# Designing a minibinder against a tyrosine recombinase domain

The target, from a Tyr recombinase domain-containing protein of Thermodesulfobacteriota: MQNPCDSPILKKIFRVARGNQWKIIEKDIVDEIIFKTDNPRDRLMLELMGRGGMRVGEVLNLRAKDVDNQKLFLKSPKSGRQSEVVFIPKKVADRLREYIRANGFKGDQRIFPMGYTGARGIVKRAGRRVGIDLKPHDLRRHAATYASRSGAPLEIVSKIILRHANLSTTQIYLGRISDEEAIRWVENIYG

The starting binder, 63 residues long: MSENLTQEQREGWFIVDEDIQDAIDLAEIVRTGGGIDAAIARDELADLLDAIREARRRAAEAQ

The two are predicted to dock like this:
């Protein structure tokens, strides 16, 4: 009896049966999604998640005063305490600065004034333009995956892009990289 | 979709069925996955759970 898993029809069925497994969204697809997004606000949100590795909650809580060129200061949505910094490529930083100026956002004003459901809708619609069911975590996973495949050390991916608390705790004895070094890595990976 | 949302919907203080399904999917990845994938899913799940808790709190206080 032939191995039934070699059948073209059964291979198609197995792919459907695993439809809830992780999918890696390739760089070309993410680039197309961003390119096809005409709304400057929406495009920046997609870039911050997909190229800056930002969580959707961090994007939604970003204020005009939190943006300092390529450096973004993040606060917890619940506590308001600053705990982390994100670095973004110069091209994204330039567009973000222009967006803030064009809309007159200042000081404590949120620059993406919407909630989770609104942001999810933006991401979903952007994915539909290329025929995929896109979610915010897919963009962040893409940022991390692409950085890793581009040769970034796991420490850079974890500490700078994902900013995971577990690795922060584990890295008590590791030296800190400078802001300049972090910017160089982001520029090298996404620039 | 974002243009059709009420102000409260745009501010993200309500829950729709898709949010619940997203939380379930993320929790499964955390439960069955490892490494960077599980860490990303855990972060997103935390944000989503916070949004769900806030939406429920607002709904209970509103009536």
């Amino acid at each position: 009896m032939q191995n039934p898993c070699d059948s073209p029809i059964l291979k198609k069925i197995f792919r459907v049966a695993r439809g809830n497994q992780w999918k890696i969204i390739e760089k070309d697809i993410v680039d197309e999604i961003i390119f096809k997004t005409d709304n400057p606000r929406d495009r920046l949100m997609l870039e911050l998640m997909g190229r800056g590795g930002m969580r959707v909650g961090e994007v939604l809580n970003l204020r005009a005063k939190d943006v300092d060129n390529q450096k973004l200061f993040l606060k917890s949505p619940k506590s308001g305490r600053q705990s982390e910094v994100v670095f973004i490529p110069k091209k994204v930083a330039d567009r973000l600065r222009e967006y803030i100026r064009a809309n007159g956002f200042k000081g404590d004003q949120r620059i993406f004034p919407m909630g989770y459901t609104g942001a999810r809708g933006i991401v979903k619609r952007a994915g539909r333009r290329v025929g995929i069911d896109l979610k915010p975590h897919d963009l962040r996973r893409h940022a991390a995956t692409y950085a890793s495949r581009s040769g970034a050390p796991l420490e850079i991916v974890s500490k700078i892009i994902l900013r995971h608390a577990n690795l922060s705790t584990t890295q008590i004895y590791l030296g800190r990289i400078s802001d300049e070094e972090a910017i160089r890595w982001v520029e090298n990976i996404y620039g | 979709m974002s243009e059709n949302l009420t102000q409260e919907q745009r501010e993200g203080w309500f829950i729709v069925d898709e949010d619940i399904q997203d939380a379930i999917d993320l929790a499964e990845i955390v439960r069955t996955g490892g490494g960077i994938d599980a860490a990303i899913a855990r972060d997103e799940l935390a944000d989503l759970l916070d949004a769900i808790r806030e939406a429920r709190r607002r709904a209970a206080e509103a009536q």

The site is rich in positive charge. The binder's second helix faces target R120, K124 and K135, while its third runs past target R55, H137 and R140 and meets the nonpolar surfaces of W22, Y116 and L162.

Every structure here, and every gain, loss or tie, is computed rather than measured. Each trial makes replacements in the baseline, the best binder so far, and is compared with it.

## 1. What does M1A+E44V+D50P do?

Predicted affinity falls, and the variant cannot be placed reliably. Binder E44 rests against target P136 and H137, while D50 only grazes target K78 and M1 has no lasting contact. Valine may be too short at 44, or proline may disrupt the third helix.

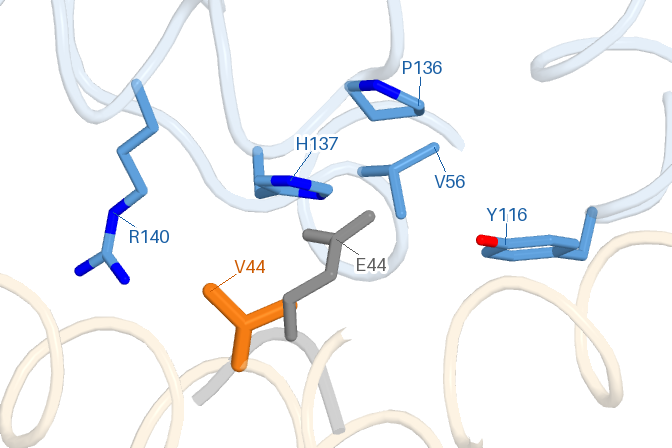
E44V overlaid on the baseline pose near target P136 and H137, with old side chains gray, new ones orange and target residues blue. Only one of the repeated predictions is pictured each time, with dashes for its possible hydrogen bonds; the text goes by what most predictions agree on, which may be fewer bonds.

## 2. How does R10L+D22Q+D43I fare?

It scores below the baseline, with an uncertain binding mode. Binder R10 makes no regular contact, but D22 forms salt bridges with target R120 and K135, and D43 with R140. Neutral replacements cannot keep these, a plausible cost on so positive a surface.

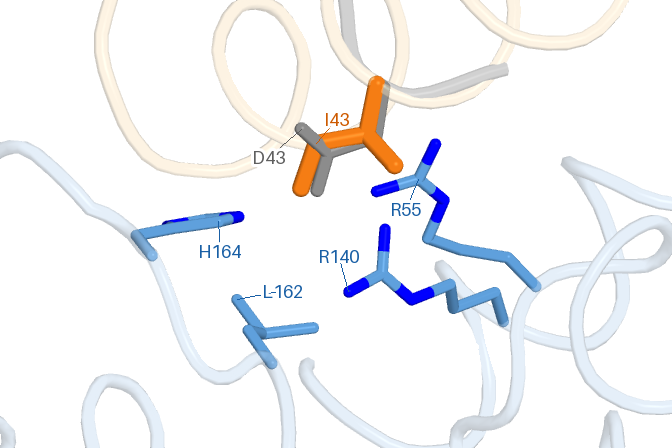
D43I overlaid on the baseline pose beside target R55 and R140.

## 3. What follows from R10Y+I36V+A41S?

The combination is expected to reduce affinity, and no dependable pose emerges. Of these binder residues, only I36 steadily touches the target, at L162. Valine may loosen that hydrophobic fit, though the other replacements could also matter.

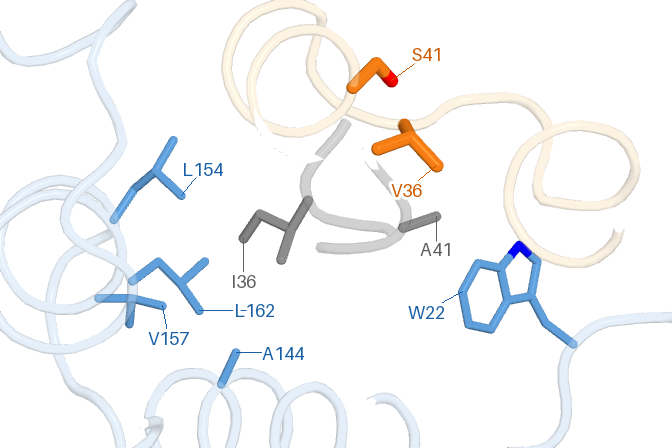
I36V and A41S overlaid on the baseline pose near target W22 and L162.

## 4. What happens with G12S+W13Y+V16T?

Predicted affinity rises, and this becomes the baseline. Binder G12 only brushed target G115 and Y116. Serine hydrogen-bonds to the backbone of G115, and its own backbone bonds with those of target T117 and G118. Where W13 had no steady partner, tyrosine hydrogen-bonds to target R110 and lies against M114 and G115. Position 16 stays marginal, grazing target T117 instead of R120. The new hydroxyls at 12 and 13 probably help anchor the first helix, although neither is tested separately.

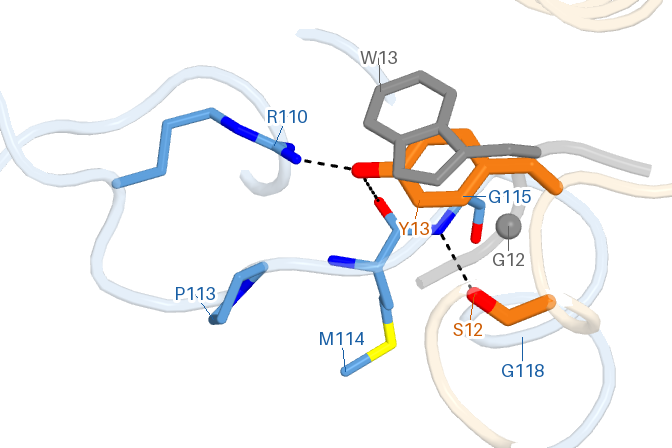
G12S and W13Y near target R110, M114 and G115, with the old binder overlaid on the new pose.

## 5. How does F14Y+A39P+A51V compare?

It ranks far lower and has no trustworthy pose. Binder F14 bonds to target T117 through its backbone, which tyrosine could also do. A39 skims target H164 and T169, and A51 sits against Y116. Proline may distort the third helix, or branched valine may crowd Y116.

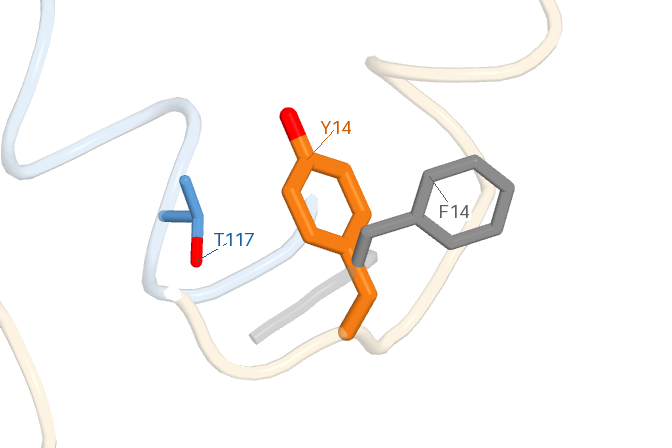
F14Y beside target T117.

## 6. What does E18M do?

It is predicted to weaken binding greatly, leaving the binder's placement unresolved. Binder E18 lies against target R120 and forms salt bridges with R120 and K124. Methionine offers similar length without the charge, suggesting that the carboxylate is what matters.

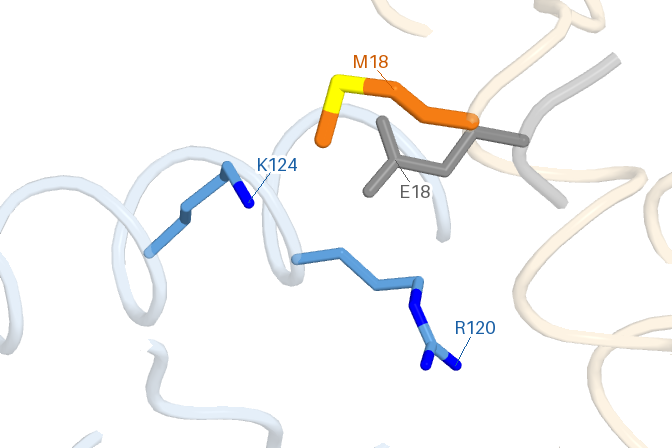
E18M beside target R120 and K124.

## 7. What is the effect of D37A?

Predicted affinity falls. Alanine still touches target W22, as aspartate did, but binder D43 loses its hydrogen bond to target H164. The third helix may shift subtly, though the local contacts do not explain the loss.

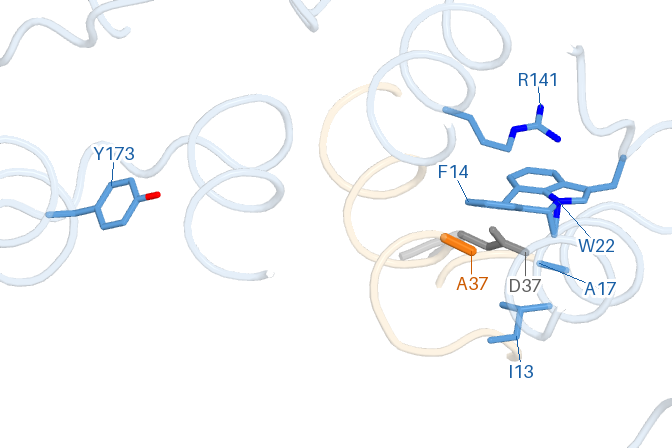
D37A near target W22 and R141.

## 8. Where does S12I+I36V+D43E rank?

It ranks far below the baseline, without a reliable pose. Isoleucine removes the binder hydroxyl beside target G115, and valine trims the side chain touching target L162 and Y173. Glutamate keeps the charge at 43, but its extra length may misalign contacts with target R55, R140 and H164. Any of these could contribute.

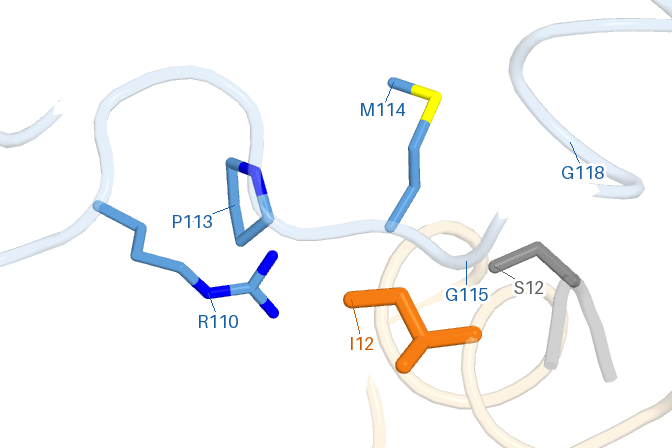
S12I overlaid on the baseline pose near target M114, G115 and G118.

## 9. What comes of I29T+G33S+A46D?

The set is expected to enhance affinity and becomes the baseline. Binder I29 had no steady contact, whereas threonine settles against target W22. Position 33 remains unengaged, and 46 still only grazes target R55. Binder D43, however, gains a salt bridge with R55. Better seating at W22 and R55 may explain the gain, but no single replacement can be credited.

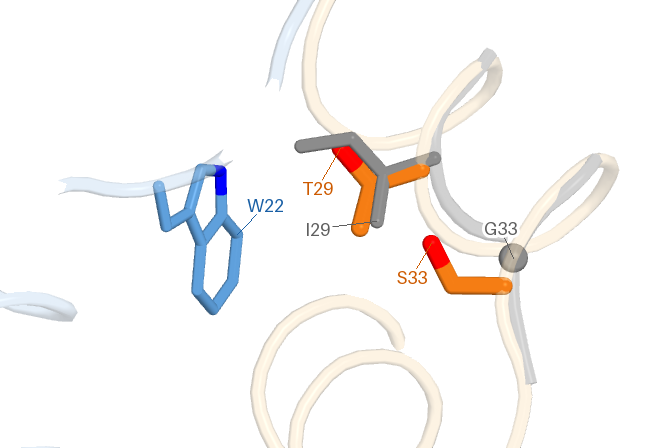
I29T and G33S with target W22.

## 10. How does D37L fare?

Predicted affinity falls sharply, and the pose becomes uncertain. In this baseline, binder D37 both touches target W22 and forms a salt bridge with R141. Leucine might suit the aromatic ring but cannot pair with arginine. Together with D37A, this suggests that nonpolar contact cannot substitute for the acid.

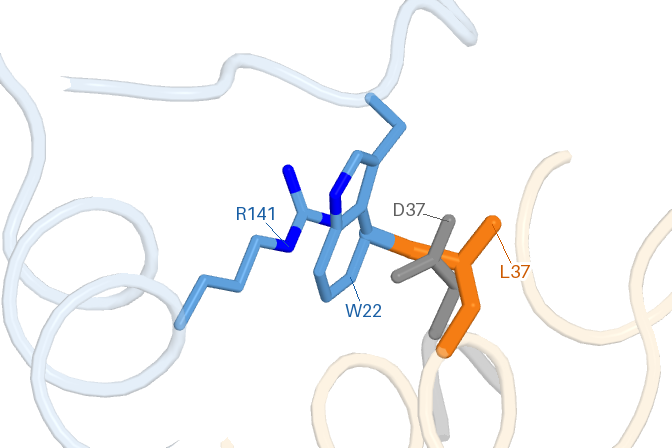
D37L beside target W22 and R141.

## 11. What does D22H+A41S+E44M do?

It scores far below the baseline and cannot be positioned with confidence. Binder D22 pairs with target R120 and K135, and A41 now touches target W22. E44 lies against target P136 and H137 and hydrogen-bonds to Y116 and H137. Mostly neutral histidine and nonpolar methionine probably sacrifice much of this polar network, while serine makes the W22 contact less hydrophobic.

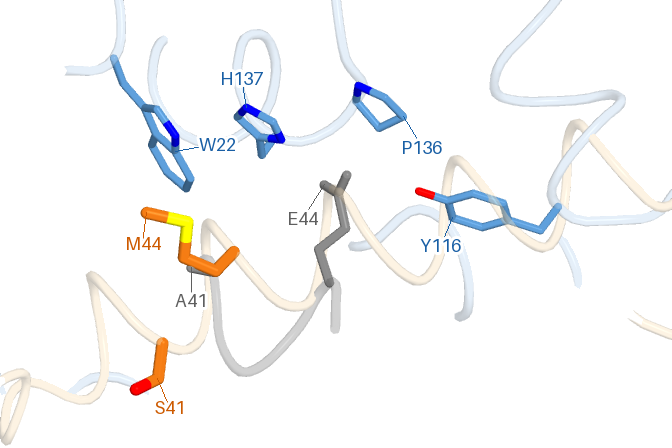
E44M and A41S overlaid on the baseline pose near target W22, Y116 and H137.

## 12. What happens with L26Y+D43Q+E44Y?

These replacements are predicted to weaken binding substantially, with no clear pose. Binder L26 rests on target W22, D43 pairs with R55 and R140, and E44 bonds to Y116 and H137. Glutamine can hydrogen-bond but cannot form salt bridges, and the tyrosines may overfill their spaces.

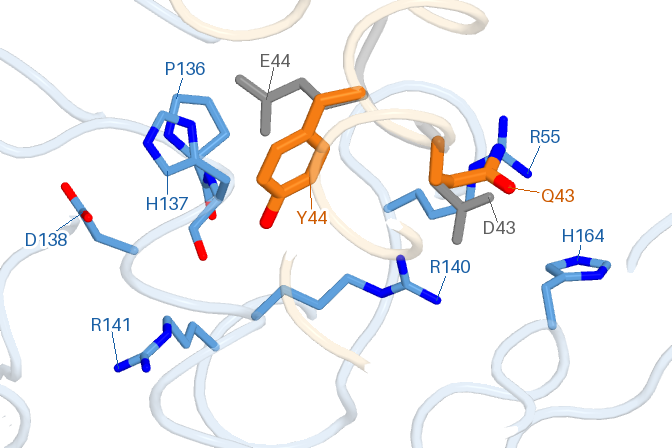
E44Y and D43Q overlaid on the baseline pose near target R55, H137 and R140.

## 13. What is the effect of D19A?

It is predicted to strengthen binding and becomes the baseline. Alanine keeps the contact with target Y116 but gives up a hydrogen bond to T117 and a salt bridge with R120. Binder D22 gains a hydrogen bond to Y116. Meanwhile, binder S12 loses its backbone bond to target G118, T16 its hydrogen bond to R120, and E18 its packing against R120.

These mostly lost contacts do not explain the gain. Perhaps D19 is costly to strip of water, or repels binder E18 and D22, which already serve R120.

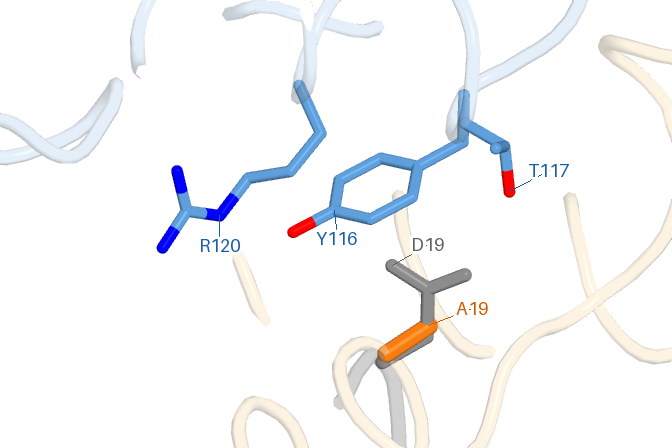
D19A beside target Y116, T117 and R120.

## 14. How does L26Y+D43Y+E44Y compare?

It ranks much lower, and its placement is unreliable. Binder L26 now only skims target W22 and H137, but D43 engages R55, R140 and H164, and E44 bonds to H137. Bulky, neutral rings probably reproduce neither the charge nor the geometry of these acids.

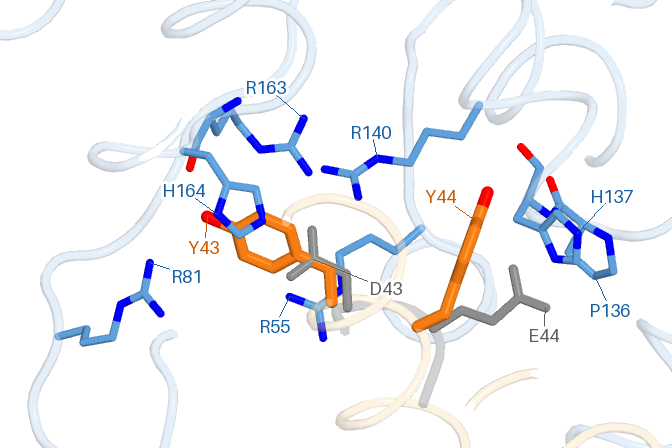
D43Y and E44Y overlaid on the baseline pose near target R55, H137 and R140.

## 15. What follows from D22W+D37F+I40W?

Predicted affinity falls steeply, with no credible pose. Binder D22 hydrogen-bonds to target Y116 and pairs with R120, while D37 pairs with R141. I40 nestles among target W22, H137, R140, R141 and L162. The aromatics remove those salt bridges, and tryptophan may be too large for the pocket around 40.

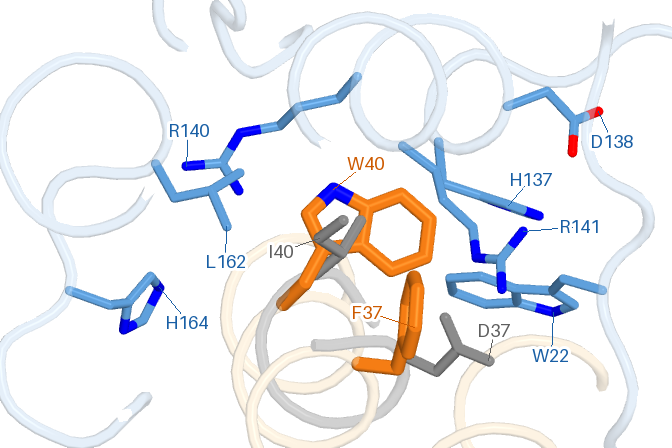
I40W and D37F overlaid on the baseline pose near target W22, R141 and L162.

## 16. What does S12L do?

It is expected to reduce affinity markedly, and the pose is left in doubt. Binder S12 hydrogen-bonds to the backbones of target G115 and T117. Leucine lacks the hydroxyl, and its bulk probably prevents such a close approach, consistent with the earlier variant containing S12I.

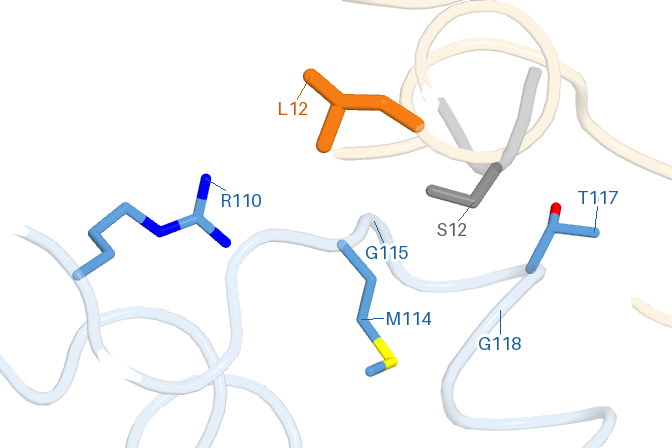
S12L near target G115, T117 and G118.

## The resulting design

The best design comes from trial 13 and carries G12S+W13Y+V16T+D19A+I29T+G33S+A46D. It ranks far above the start, with a confidently predicted interface.

Its sequence: MSENLTQEQRESYFITDEAIQDAIDLAETVRTSGGIDAAIARDELDDLLDAIREARRRAAEAQ

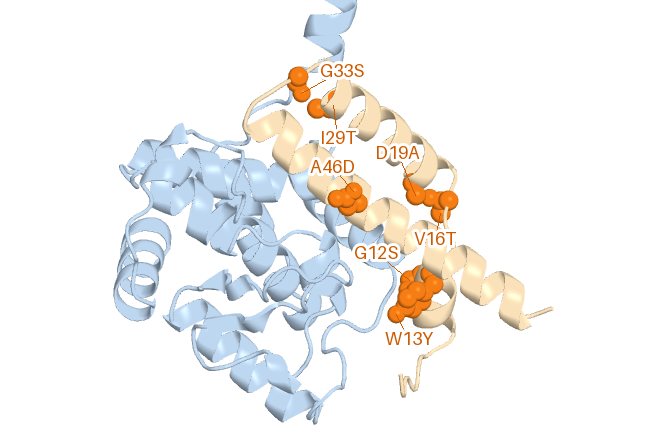
The final complex, with the target pale blue, the binder pale orange and side chains that differ from the start as orange spheres.

## What this target wants

The predictions favor well-placed binder acids: E18 for target R120 and K124, D22 for R120 and Y116, D37 for R141, D43 for R55 and R140, and E44 for H137. Single replacements support this at 18 and 37, while evidence at 22, 43 and 44 comes from combinations. Binder D47 also pairs with target R55 but is untested. Acid is not always preferred, as alanine outranks aspartate at 19.

The favored design also sets small, polar S12 and aromatic Y13 against the target's M114–G115 loop. Binder T29 and A41 meet target W22, I36 and I40 meet L162, and L48 and A51 meet Y116.

The predictions argue against bulk at binder position 12 and nonpolar residues at 18 or 37. More tentatively, they disfavor prolines in the third helix and large aromatics at 40, 43 and 44.